# Mutating a minibinder against a stress responsive barrel protein

The target is a bacterial stress responsive alpha-beta barrel domain-containing protein.

Target sequence: MIKHIVWWTLKEEAEGATAAENAEKMIRMLRELDGRIPSLMAIEASSAIAATTTEQVDVILQTVHASAEDLQAYAEHPEHVKCVGFIKAVVSGRKAIDYEV

Starting binder: SEPEAVMAFLRGIYDRLVEPLYTINRIRADFQKNPEETGLSEDERERVWRQMRGIRKSLLDQAEGVEQLMADYAAYVQ

All structures and outcomes here come from computed predictions, and none has been measured.

## 1. Y22I/R28Y

Per the run, Y22I/R28Y appears to compromise predicted binding relative to the starting design, our first incumbent. In the binder's first helix, Tyr22 lies against target Pro38 and Met41 and hydrogen-bonds to target Asp70, while Arg28 rests on target Gly35. Isoleucine cannot make that hydrogen bond, but the variant has no reliable pose, leaving the cause uncertain.

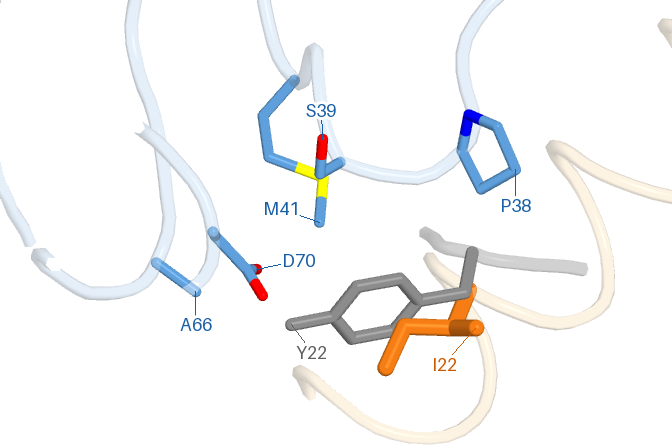
Y22I overlaid on the earlier pose, with the old side chain gray, the new one orange, and target residues including Pro38, Met41 and Asp70 blue. The close-ups each come from a single predicted structure, whose polar contacts are dashed; the text goes by what most predictions agree on, which may be fewer bonds.

## 2. Y14F/L21K

Should the binder carry Y14F/L21K, its affinity is predicted to fall. Its first helix sets Tyr14 against target Met1 and Leu21 against target Met41. Phenylalanine keeps the aromatic ring, whereas lysine brings a charge to a hydrophobic contact. L21K is thus the likelier problem, though the variant cannot be placed with confidence.

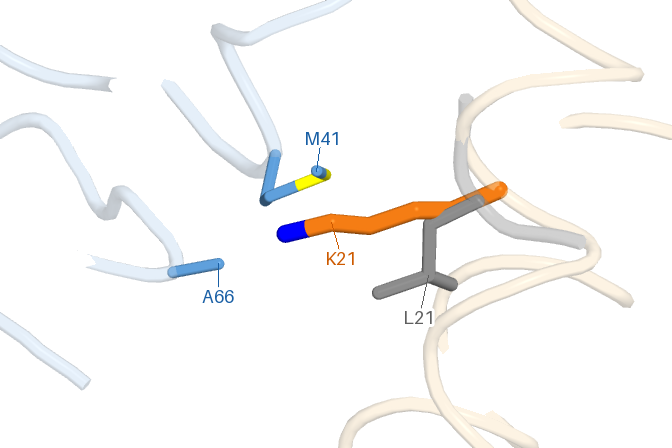
L21K overlaid on the earlier pose, beside target Met41 and Ala66.

## 3. Y22K/R56Q

According to the prediction, the Y22K/R56Q variant binds far better than the incumbent, and it takes over. Binder Lys22 gives up the tyrosine's contacts and only grazes target Ala66 and Ser67. In the binder's second helix, Arg56 forms a salt bridge with target Asp34 and a hydrogen bond to the target's Met41 backbone. Gln56 instead bonds to the target's Pro38 backbone and rests against Met41.

The pose shifts. Binder Tyr14 gains packing and a backbone hydrogen bond at target Val101, and binder Val18 meets target Met1, while binder Asn25 loses its bonds to the target backbone. The gain may come from this reseating, and neither mutation can take sole credit.

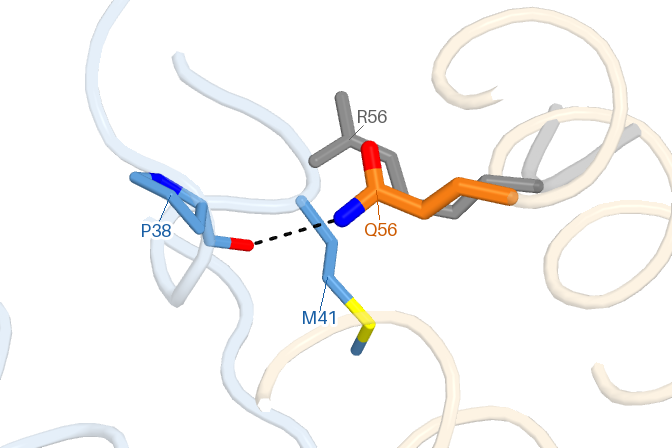
R56Q near target Pro38 and Met41, with the old binder overlaid on the new pose.

## 4. L60R/A63G

L60R/A63G appears to compromise predicted binding severely. In the binder's second helix, Leu60 contacts target Met1 and Met41, and Ala63 brushes target Met1. No dependable pose emerges. Arginine's charge probably suits the methionines poorly, and glycine may loosen the helix.

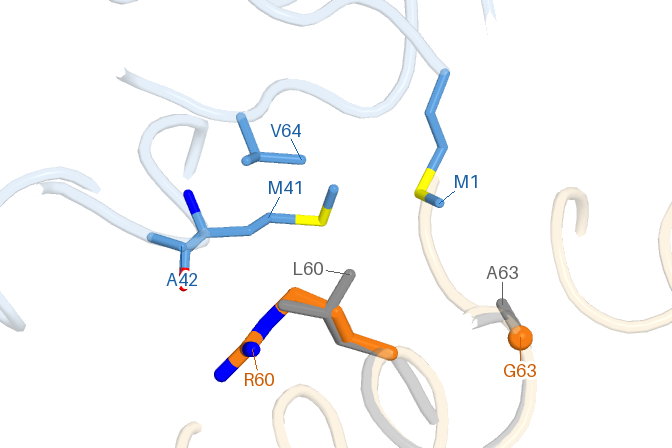
L60R/A63G overlaid on the earlier pose, near target Met1, Met41, Ala42 and Val64.

## 5. K22W/L60I

Should the binder carry K22W/L60I, its affinity is expected to fall sharply. Bulky tryptophan replaces binder Lys22, which hardly reaches the target. At binder position 60, isoleucine branches closer to the backbone than leucine and may fit target Met1 and Met41 less well. Without a trustworthy pose, both explanations remain conjecture.

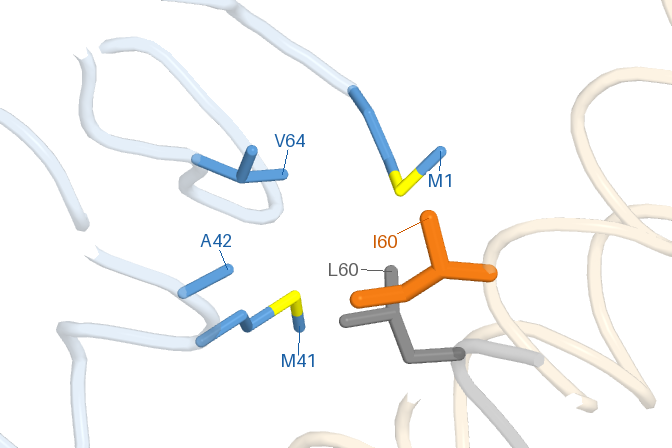
L60I beside target Met1, Met41, Ala42 and Val64.

## 6. R53Q/E67Q

According to the prediction, R53Q/E67Q binds far worse than the incumbent. Both mutations remove charges from the binder's second helix, where Arg53 pairs with target Asp34 and bonds to the target's Met41 backbone, and Glu67 leans on target Val101. Losing the salt bridge is a plausible cause, although the variant's placement is unresolved.

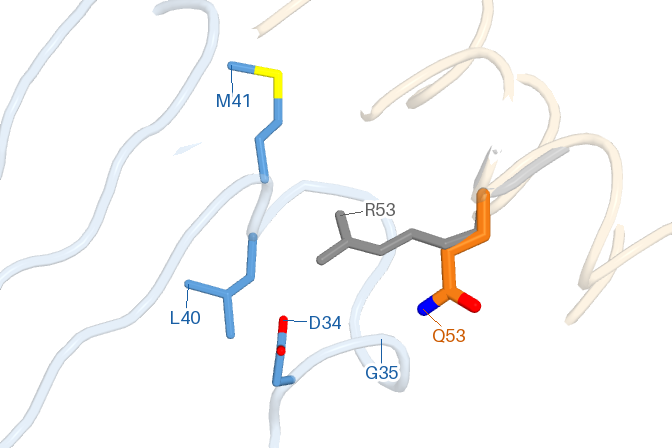
R53Q overlaid on the earlier pose, near target Asp34 and Met41.

## 7. K22M/R28M

Per the run, K22M/R28M appears neutral for predicted binding, so the incumbent stays. Binder Met22 skims target Ala66 and Ser67 just as lysine does, and binder Met28 keeps arginine's contact with target Pro38. Elsewhere, binder Arg11 and Tyr14 gain hydrogen bonds to the target backbone, while binder Trp49 loses contact with target Arg36. Neither replaced charge seems essential.

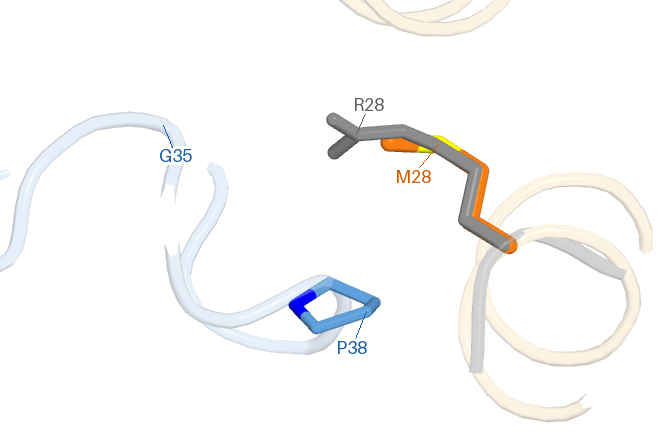
R28M beside target Gly35 and Pro38.

## 8. P20S/R28M

Should the binder carry P20S/R28M, its affinity is predicted to rise, and this variant becomes the incumbent. Binder Met28 again rests on target Pro38, and binder Trp49 again parts from target Arg36. Neither proline nor serine at binder position 20 steadily touches the target, so contacts do not explain the gain.

Because R28M also occurs in the neutral variant 7, P20S is the suggestive difference, though it is not isolated. Proline lacks the backbone NH used in helical hydrogen bonding, so replacing it may steady the first helix.

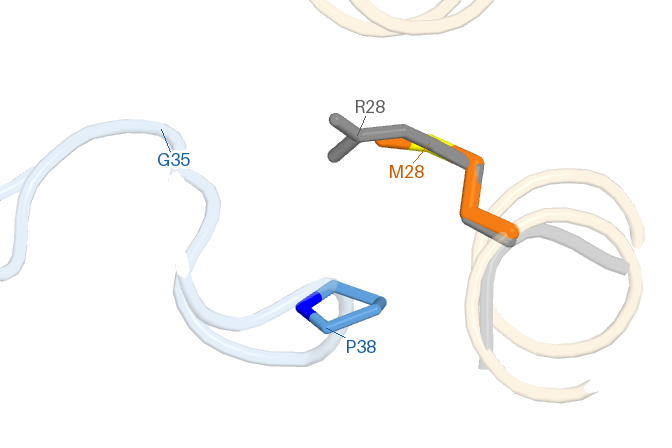
R28M with target Gly35 and Pro38.

## 9. W49S/E67L

According to the prediction, W49S/E67L binds far worse than the new incumbent. Binder Trp49 covers target Pro38 and hydrogen-bonds to the target's Gly35 backbone, a double role that serine is probably too small to fill. The variant has no reliable pose, and replacing binder Glu67 beside target Val101 may also contribute.

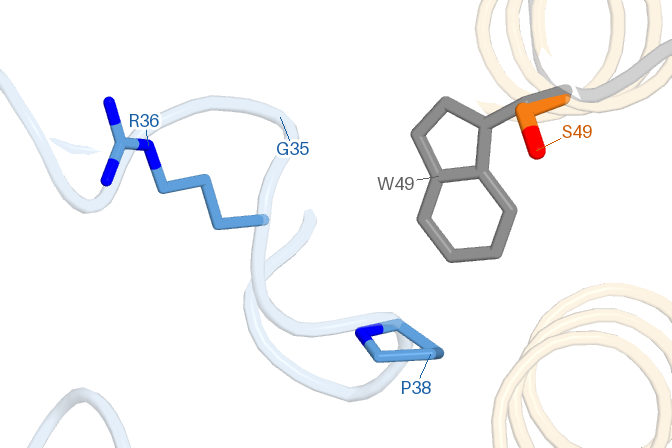
W49S overlaid on the earlier pose, near target Gly35, Arg36 and Pro38.

## 10. Q32K/E67D

Q32K/E67D appears to weaken predicted binding greatly. Gln32, in the binder's first helix, touches target Pro38 and hydrogen-bonds to target His77 and the Arg36 backbone. Its amide can both donate and accept hydrogen bonds, whereas lysine only donates. The shorter binder Asp67 may also fall short of target Val101, but the modelled complex is too uncertain to tell.

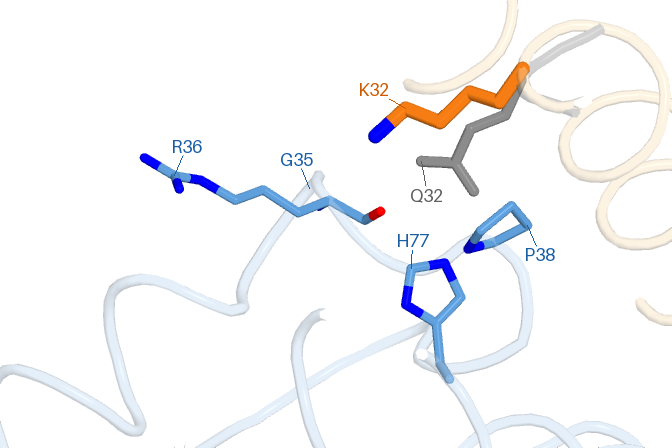
Q32K overlaid on the earlier pose, near target Arg36, Pro38 and His77.

## 11. L21I/K22R

Should the binder carry L21I/K22R, its computed affinity falls steeply. Binder Ile21 still contacts target Met41, and binder Arg22 replaces a glancing contact with a salt bridge to target Glu69. However, binder Asn25 loses its packing against target Met41, as do binder Ala29 and Gln32 against target Pro38. Even conservative mutations can apparently disturb packing along a helix, at a cost that a new salt bridge does not repay.

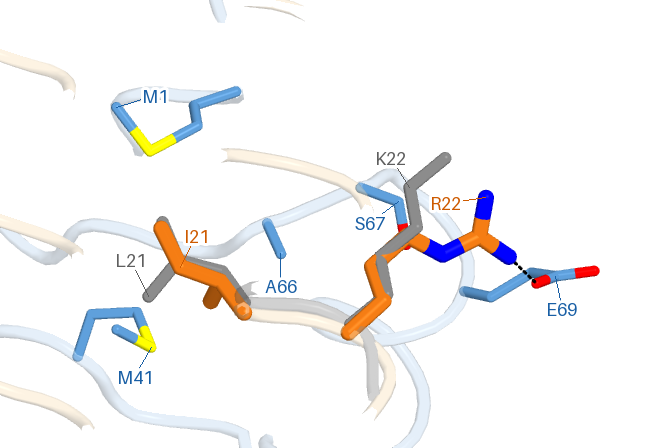
L21I/K22R with target Met41, Ala66, Ser67 and Glu69.

## 12. M28F/L60E

According to the prediction, M28F/L60E binds far worse than the incumbent. The binder adopts a different pose. Its residue 28 leaves target Pro38 to graze Lys88, and its residue 60 leaves target Met1 and Met41 to bond with the Gly85 backbone. A carboxylate is costly to bury against methionines, which may explain the move.

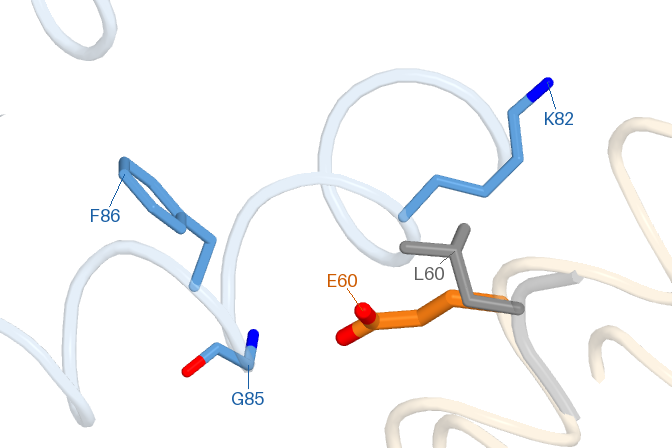
L60E near target Lys82, Gly85 and Phe86, with the old binder overlaid on the new pose.

## 13. Q32L/L60F

Per the run, Q32L/L60F appears to compromise predicted binding badly. Binder Leu32 still touches target Pro38 but lacks glutamine's hydrogen bonds. Binder Phe60 keeps both target methionines and also reaches Ala42 and Val64, yet binder Asn25 and Gln56 lose their packing against target Met41. The lost bonds, crowding by the ring, or both may outweigh the added contact.

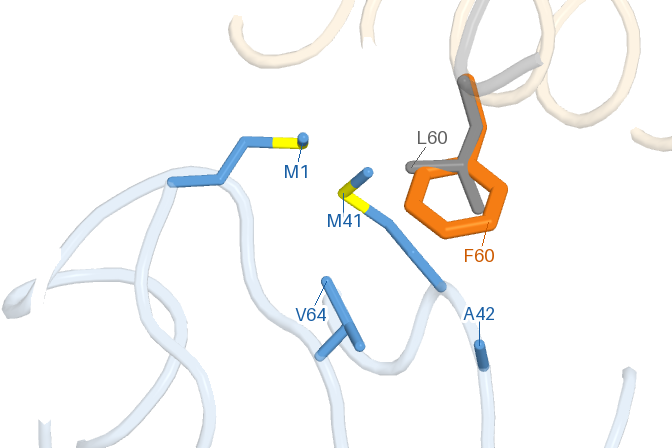
L60F beside target Met1, Met41, Ala42 and Val64.

## 14. L21S/W49H

Should the binder carry L21S/W49H, its affinity is expected to drop sharply. Serine shrinks the binder side chain facing target Met41, and histidine offers target Pro38 a smaller ring than tryptophan does. No convincing pose is found, perhaps because both helices lose nonpolar surface at once.

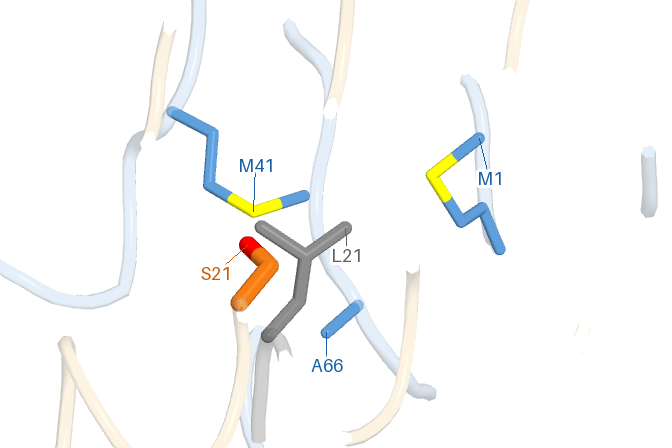
L21S overlaid on the earlier pose, near target Met1, Met41 and Ala66.

## 15. L21W/A29V

According to the prediction, L21W/A29V binds far worse than the incumbent. Both mutations enlarge side chains on the binder's first helix, where Leu21 already meets target Met41 and Ala29 meets target Pro38. Overcrowding is a reasonable inference, though there is no dependable pose to confirm it.

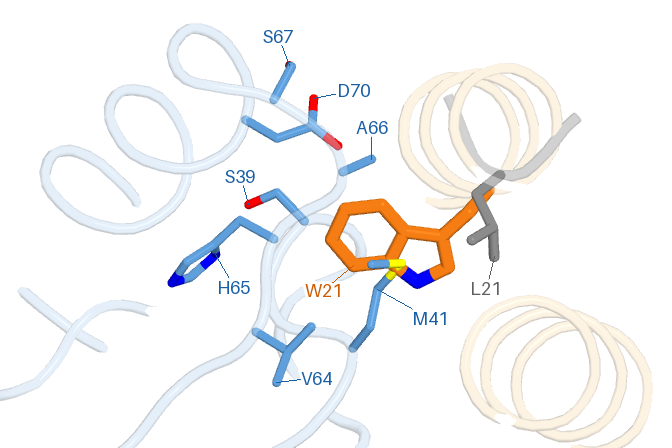
L21W overlaid on the earlier pose, near target Met41, Val64, Ala66 and Asp70.

## 16. A29L/L60I

A29L/L60I appears to compromise predicted binding. Binder Leu29 keeps the contact with target Pro38, while binder Ile60 retains target Met41 but loses Met1. Although binder Lys22 now packs against target Ser67, binder Asn25 parts from target Met41, and binder Trp49 and Arg53 lose their hydrogen bonds to the target backbone. Shape seems to matter even when the side chains stay hydrophobic.

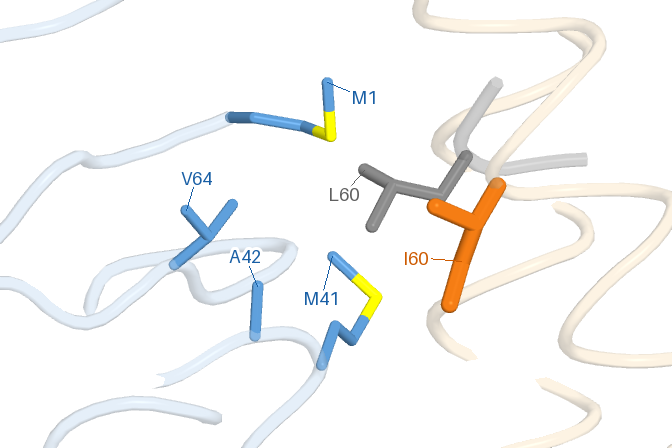
L60I with target Met1, Met41, Ala42 and Val64.

## What the target wants from a binder

The best design is variant 8, which carries P20S/Y22K/R28M/R56Q and is predicted to bind far better than the starting design, with a confidently modelled interface.

Final binder: SEPEAVMAFLRGIYDRLVESLKTINRIMADFQKNPEETGLSEDERERVWRQMRGIQKSLLDQAEGVEQLMADYAAYVQ

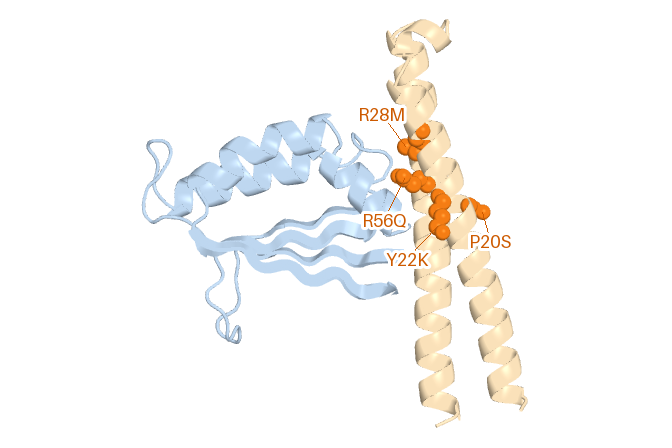
The final complex, with the target pale blue, the binder pale orange, and side chains that differ from the start as orange spheres.

The predictions favor closely fitted nonpolar side chains over target Met1 and Met41, with leucines at binder positions 21 and 60, supported by Tyr14, Val18 and Ala63. Binder Tyr14 and Glu67 extend the interface to target Val101.

Around the target loop from Asp34 to Pro38, they favor packing combined with polar bonds. The binder supplies amides at Gln32 and Gln56, a large hydrogen-bonding ring at Trp49 and a salt bridge from Arg53. Its Met28 and small Ala29 lie against target Pro38, and its Asn25 bonds to target Asp70. Lysine or methionine appears acceptable at binder position 22, and position 20 may be better without proline.

The predictions disfavor variants that put charge, extra bulk or beta-branching at binder positions 21 and 60, enlarge Ala29, or replace Gln32, Trp49, Arg53 or Glu67. Because every variant pairs two mutations, these single-position preferences remain inferences. Together they favor preserving the fit of both helices over adding a contact at one spot.